# Substitutions in a minibinder against a HicB-like antitoxin

The target was a HicB-like antitoxin of toxin-antitoxin system domain-containing protein from Secundilactobacillus, possibly a single domain of it.

Target sequence: MAQRLVYPAIFDPTVMINRVQITVPDVPGVKVMGTTNEQAAQKAAEAVGKELVKSNDELPVPSTPGELKTKPGQTVSFIVLDLDEYRK

Starting binder sequence: SISEEQFEEIENEAKELIKKVMGKEVELDDSGEGSRLALLDEETGKYMLFFRFKFPDSDEKIDVFVNVKPN

Folding the sequences together gives this model.
């Protein structure tokens, strides 16, 4: 059975022109930069997956988007990944 | 490629994950860009699915990115 995870992520297009930075507050240490929302989201999913498979700890409980602190210009979207893809 | 069956399965799974996290039902927002598929890497066949959902009784939207590879 595939084990898909969901986490809210903060998309920030204001850090650098023509770039999107993503952070994932529930998974500390994840900060990525991409050229499109889709590319940045892919990098975020990879970073989350690689981080979470390293730990023997329980997985972080996802926050709701409303629980996240954001600044003007930032948005929140969910990122969904299949954790089993990172266990190789 | 992503089959229509896999696409629909993932859309339904995304709705259930949102319901689990937020406690709210959502539906695909087809007033504009409801969903799209992006091929990110032709060599590995990795895709990013995007869904824009809406909440009942609201103009509020919630976007979801789903990293998938083909069945």
């Amino acid at each position: 059975m595939a084990q898909r995870l969901v986490y809210p992520a903060i998309f920030d297009p204001t850090v650098m022109i023509n770039r999107v930075q993503i952070t994932v507050p529930d998974v500390p240490g994840v900060k990525v930069m991409g050229t499109t929302n889709e590319q940045a989201a892919q990098k975020a999913a990879e970073a989350v997956g690689k981080e979470l498979v390293k730990s023997n700890d329980e997985l972080p409980v996802p926050s709701t988007p409303g629980e996240l602190k954001t600044k003007p210009g930032q948005t929140v979207s969910f990122i969904v990944l299949d954790l089993d893809e990172y266990r190789k | 490629s992503i089959s229509e069956e896999q696409f629909e399965e993932i859309e339904n799974e995304a709705k259930e994950l949102i319901k689990k996290v937020m406690g709210k039902e959502v539906e695909l927002d087809d007033s504009g860009e409801g969903s799209r598929l992006a091929l990110l890497d032709e060599e590995t066949g990795k895709y990013m699915l995007f869904f824009r959902f809406k909440f009942p009784d609201s103009d509020e939207k919630i976007d979801v990115f789903v990293n998938v590879k083909p069945n």

All structures and binding effects reported here were computed, and confirming them would require experiments.

Step 1. Arg36Ser/Asp63Glu altered two binder strand residues: Arg36 formed a salt bridge with target Glu38, and Asp63 made a backbone hydrogen bond with target Phe78. The resulting complex was predicted to be about as tight as the starting one. Ser36 had no stable contact, while Glu63 kept the backbone bond and added a hydrogen bond to target Ser77. Either both changes mattered little or they offset each other.

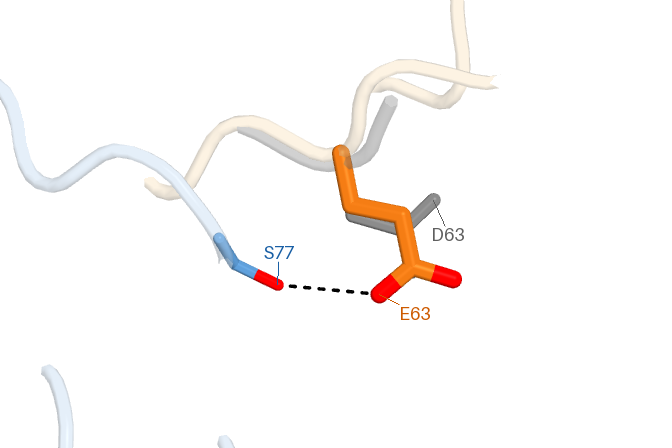
Asp63Glu near target Ser77, with the old side chain in gray, the new one in orange and target residues in blue. Each close-up shows one of several predicted models, with close polar atoms joined by dashes; only those that persist from model to model count as bonds in the text.

Step 2. Asp63Phe/Val64Trp placed aromatic rings in the binder's third strand, where Asp63 bonded to the backbone of target Phe78 and Val64 packed against that residue. Predicted binding was far weaker than for the best design so far, and no reliable bound arrangement emerged. The bulky rings may have obstructed strand pairing, but their effects were not separated.

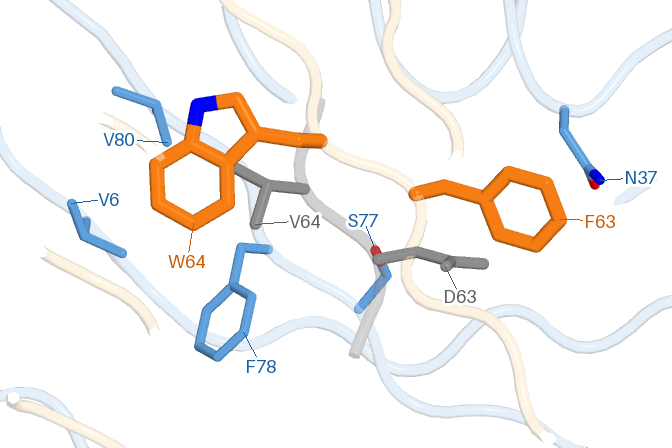
Asp63Phe/Val64Trp with target Val6, Asn37, Ser77, Phe78 and Val80.

Step 3. Asp63Asn/Phe65Tyr changed the same strand. Binder Phe65 lay against target Phe11, Asn37, Glu38, Ala41 and Ser77, with backbone bonds to Phe78 and Val80. Once the substitutions were made, the modelled interaction remained about as strong. Both positions kept their backbone bonds, and Tyr65 added target Ile79 to the existing contacts, suggesting that the site accepted a similar ring bearing a hydroxyl.

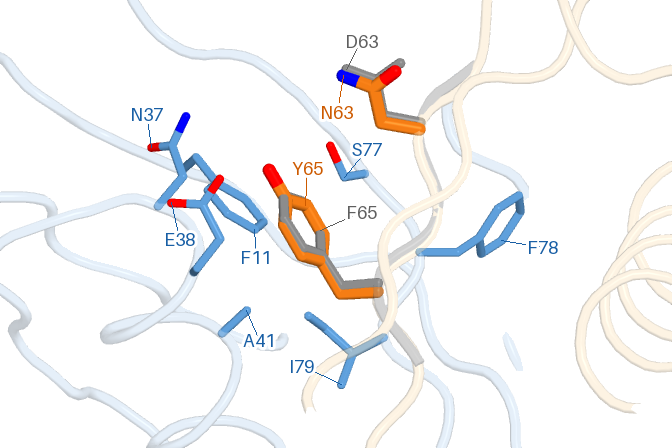
Asp63Asn/Phe65Tyr with target Phe11, Asn37, Glu38, Ala41, Ser77, Phe78 and Ile79.

Step 4. Glu13Val replaced a residue in the binder's first helix that packed against target Arg4 and formed a salt bridge with it. The variant was predicted to perform like the best design so far. Val13 only grazed Arg4, so the charge pair probably contributed little, as is common when water competes for the charges.

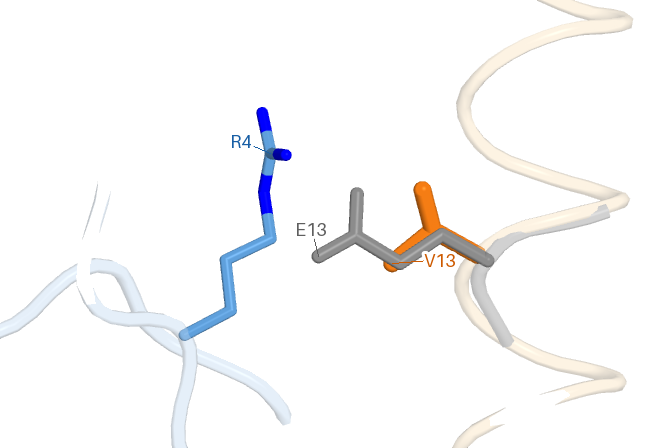
Glu13Val beside target Arg4.

Step 5. Arg36Lys kept the positive charge of the binder residue paired with target Glu38. The complex was likely no different in predicted strength from that of the best design so far. Lys36 made no lasting target contact. Together with step 1, this suggested that the salt bridge was dispensable.

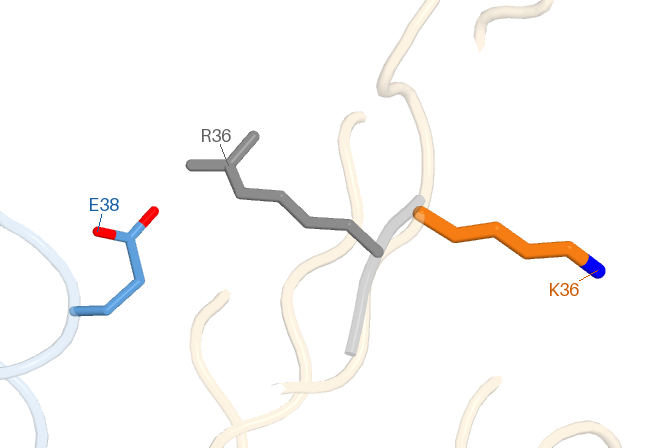
Arg36Lys near target Glu38.

Step 6. Met22Leu/Leu40Ala changed binder Met22, in the first helix against target Pro65 and Phe78, and Leu40, in the first strand against target Gln42. Computed binding was probably indistinguishable from that of the best design so far, which remained the starting sequence. Leu22 touched target Thr64 and Phe78, whereas Ala40 had no consistent contact. Leucine apparently supplied comparable nonpolar packing at position 22, and position 40 seemed peripheral.

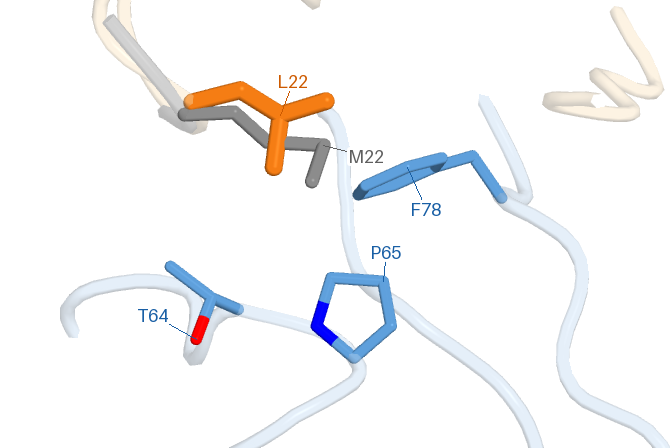
Met22Leu with target Thr64, Pro65 and Phe78.

Step 7. Met48Arg/Phe65Lys introduced positive charges at binder Met48, which packed from the second strand against target Glu38, Ala41 and Gln42, and at Phe65, which shared Glu38 and Ala41 and also reached Phe11. With these substitutions, the predicted interaction was severely undermined, and the binder could not be placed with confidence. Despite the nearby Glu38, burying charge against this partly nonpolar surface was probably costly, although neither substitution was tested alone.

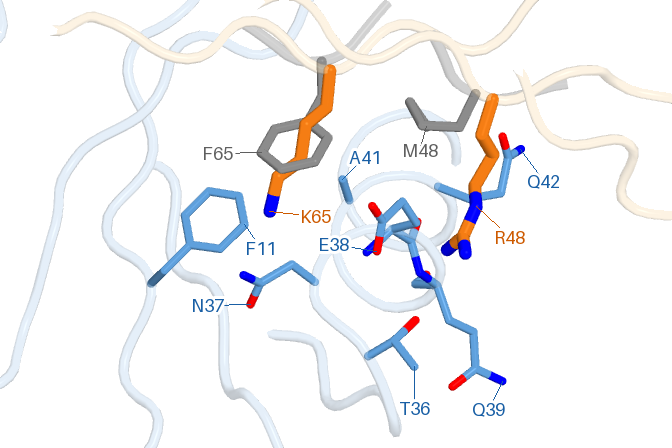
Met48Arg/Phe65Lys laid onto the earlier design's pose, with target Phe11, Thr36, Asn37, Glu38, Gln39, Ala41 and Gln42.

Step 8. Asn67Leu replaced a residue of the binder's third strand that hydrogen-bonded to target Gln42, touched Ala45 and made a backbone bond with Val80. The variant outperformed the best design so far in prediction and was carried forward. Leu67 retained the backbone bond and packed against Gln42, Ala45 and Glu46 of the target helix, while binder Asp41 gained a hydrogen bond to Gln42. Leucine probably suited the alanine and the aliphatic stems of its polar neighbours better than an amide did.

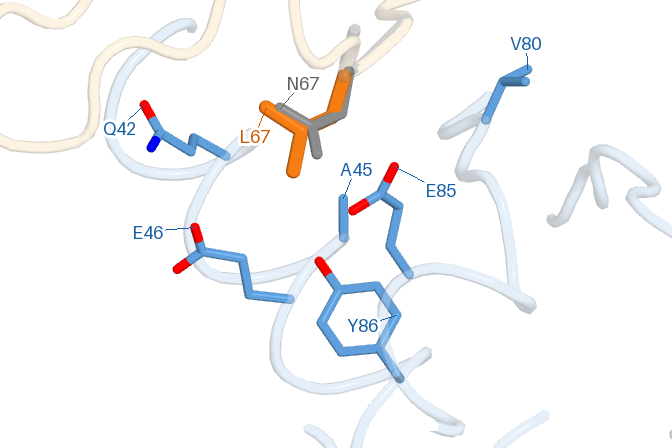
Asn67Leu with target Gln42, Ala45, Glu46, Val80, Glu85 and Tyr86.

Step 9. Val21Tyr/Ile62Met enlarged binder Val21, which sat in the first helix against target Pro62, Thr64 and Phe78, and changed Ile62, which touched Phe78 from the third strand. The complex was predicted to be looser than with the best design so far. Tyr21 contacted target Val6 and Pro62 but lost Thr64 and Phe78, and binder Met22 also lost Thr64. Met62 touched target Pro65 and Phe78. The tyrosine may have been too large for the valine's niche, though Met62 could also have contributed.

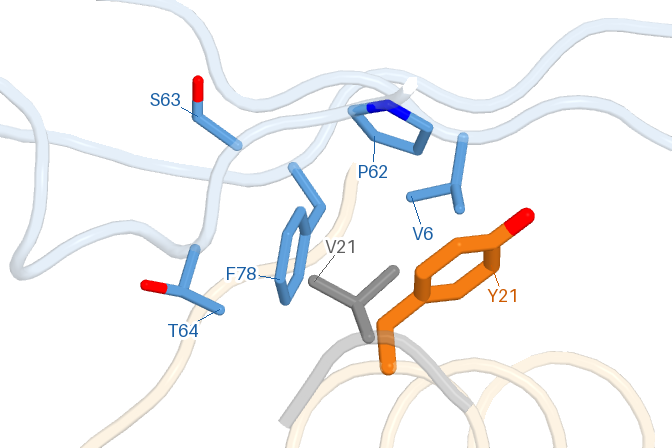
Val21Tyr with target Val6, Pro62, Ser63, Thr64 and Phe78.

Step 10. Leu39Phe/Lys69Arg changed binder Leu39, which touched target Glu38 from the first strand, and Lys69, a loop residue resting against target Glu85. Predicted binding was tighter than for the best design so far, and both substitutions were retained alongside Leu67. Phe39 still packed against Glu38, and Arg69 formed a salt bridge with Glu85. The gain could have come from the broader ring, from the guanidinium pairing with the carboxylate, or from both.

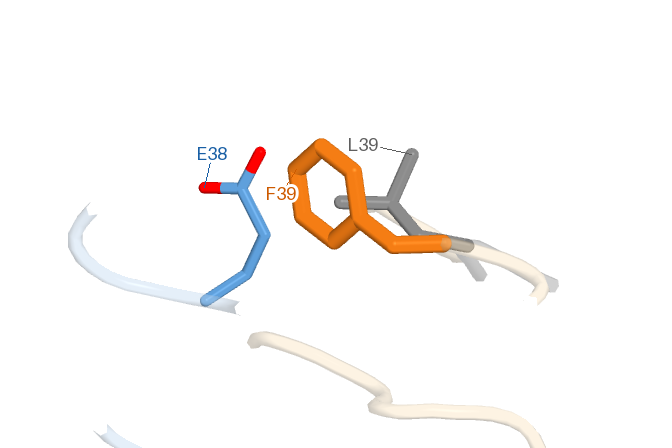
Leu39Phe beside target Glu38.

Step 11. Leu17Gln/Phe65Val altered binder Leu17, which lay in the first helix against target Val6 and Val80, and Phe65, whose contacts around target Phe11 and Ala41 by then included Ile79. Once both were replaced, the computed interaction was greatly weakened, and no dependable binding mode was found. A polar amide facing valines and a small side chain in place of the ring were both plausible causes.

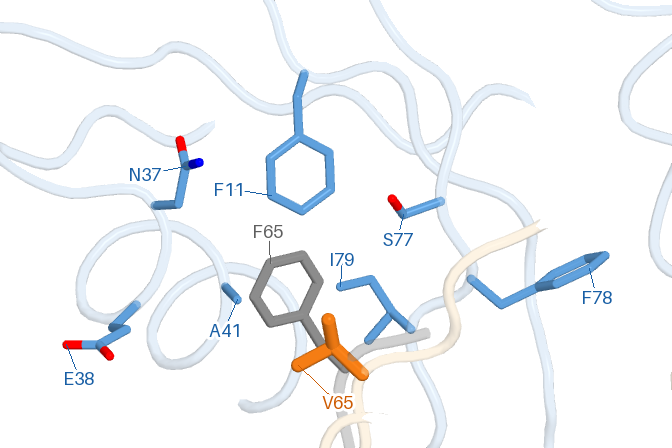
Phe65Val with target Phe11, Asn37, Glu38, Ala41, Ser77, Phe78 and Ile79.

Step 12. Leu67Ala shortened the binder side chain lying against target Gln42, Ala45 and Glu46. The variant was predicted to underperform the best design so far. Ala67 kept the backbone bond to target Val80 but lost the helix packing, and binder Asp41 lost its contacts with Gln42. Since leucine was favored over both asparagine and alanine, this position appeared to need nonpolar character with enough length to reach the helix.

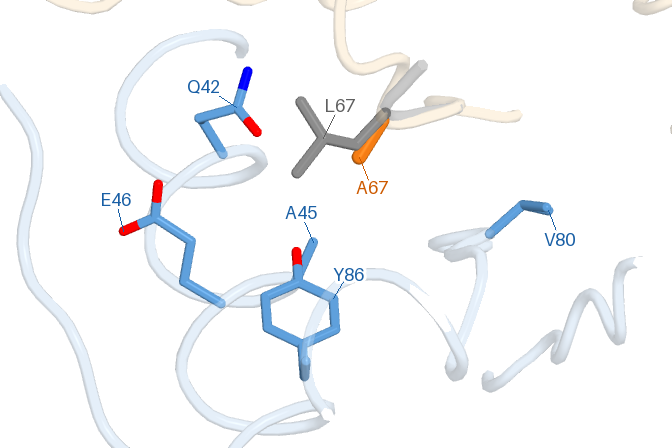
Leu67Ala with target Gln42, Ala45, Glu46, Val80 and Tyr86.

Step 13. Leu17Phe/Phe65Leu exchanged the side chains of binder Leu17, against target Val6 and Val80, and Phe65, in the site around target Phe11. The modelled complex was far looser than with the best design so far. Phe17 kept both valines and added target Arg4. Leu65 retained its backbone bonds but packed only against Phe11 and Ala41, losing Asn37, Glu38, Ser77 and Ile79. Incomplete filling of this site was the likelier cause, although crowding by Phe17 was not excluded.

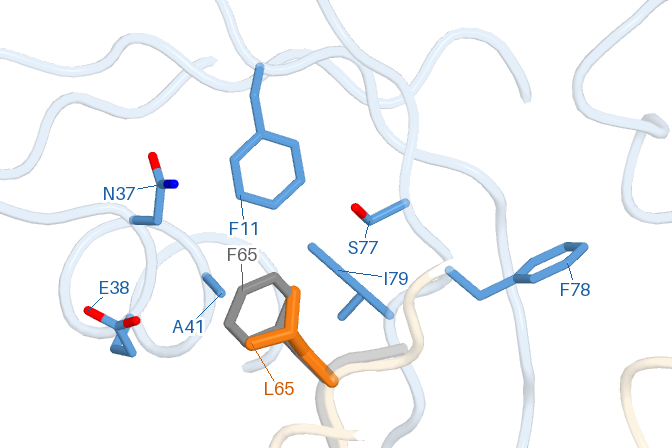
Phe65Leu with target Phe11, Asn37, Glu38, Ala41, Ser77, Phe78 and Ile79.

Step 14. Leu17Ile/Asp63His changed the binder residue against target Val6 and Val80 and the one bonded to the backbone of target Phe78. Predicted binding was probably indistinguishable from that of the best design so far, so neither was kept. Ile17 touched only Val6, and binder Val21 lost target Pro62 and Thr64. His63 kept the backbone bond and packed against target Ser77. The contacts did not show whether the losses were minor or compensated.

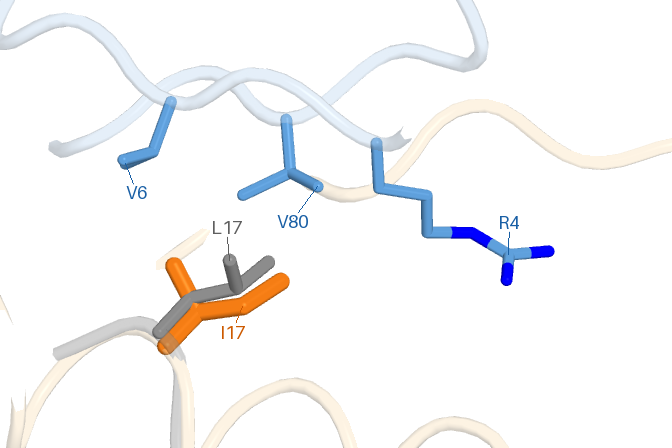
Leu17Ile with target Arg4, Val6 and Val80.

Step 15. Asp63Glu, on its own, lengthened the binder residue whose backbone paired with target Phe78. With this substitution, the predicted interaction was preserved at about the same strength. Glu63 kept the pairing and again hydrogen-bonded to target Ser77. The extra bond brought no evident benefit, consistent with position 63 contributing mainly through its backbone.

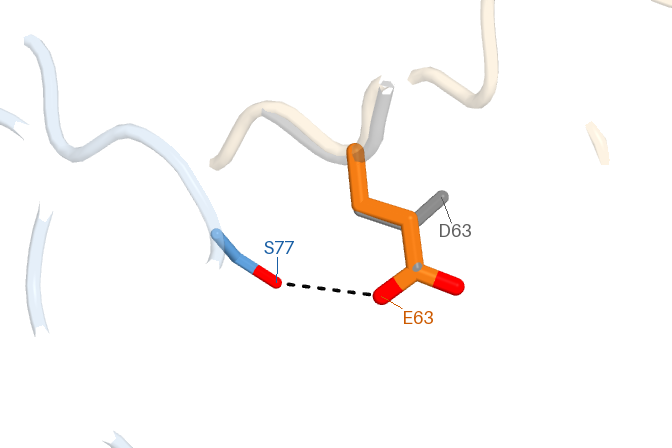
Asp63Glu near target Ser77.

Step 16. Glu13Leu removed the charge from the binder residue that packed and formed a salt bridge with target Arg4. The variant was expected to bind much like the best design so far and was not kept. Leu13 still lay against Arg4 without the salt bridge, supporting the inference from step 4 that this charge pair was optional.

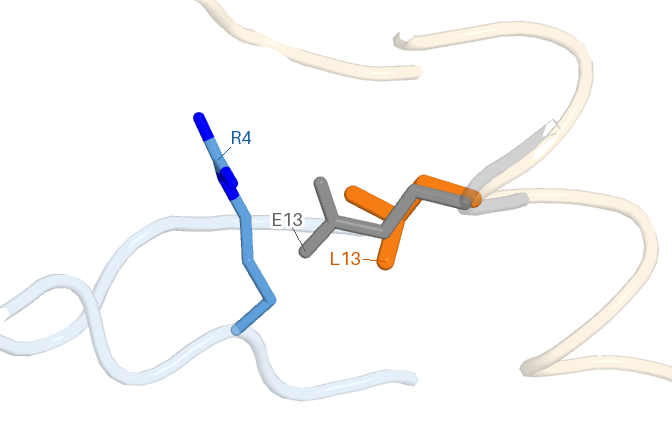
Glu13Leu beside target Arg4.

The best design overall came from step 10 and carried Leu39Phe/Asn67Leu/Lys69Arg. Its interface was modelled with confidence, and its predicted binding was far better than that of the starting design.

Final binder sequence: SISEEQFEEIENEAKELIKKVMGKEVELDDSGEGSRLAFLDEETGKYMLFFRFKFPDSDEKIDVFVLVRPN

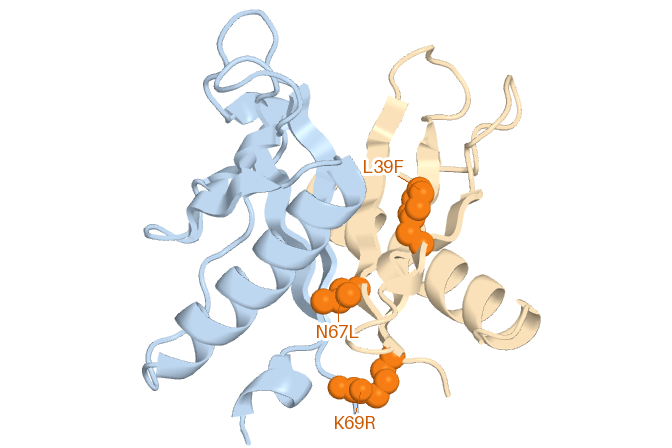
The final complex, with the target in pale blue, the binder in pale orange and the side chains that differ from the start as orange spheres.

Overall, the predictions favored a binder that paired its third strand with target Phe78 and Val80 through the backbone of positions 63, 65 and 67. Binder position 65 appeared to need an aromatic ring, phenylalanine or tyrosine, in the site around target Phe11 and Ala41. Position 67 favored leucine against the target helix. Nonpolar binder residues 17, 18, 21, 22, 62, 64 and 66 covered the target surface around Val6, Phe78 and Val80, while Met48 lay against the helix. Phe39 and Arg69 were favored as a pair, whereas the salt bridges from binder positions 13 and 36 seemed dispensable.

The predictions argued against shortening position 67 to alanine. They also disfavored, on evidence from paired substitutions only, losing the ring at 65, placing positive charges at 48 and 65, putting glutamine or phenylalanine at 17, combining tyrosine at 21 with methionine at 62, and crowding 63 and 64 with large aromatics.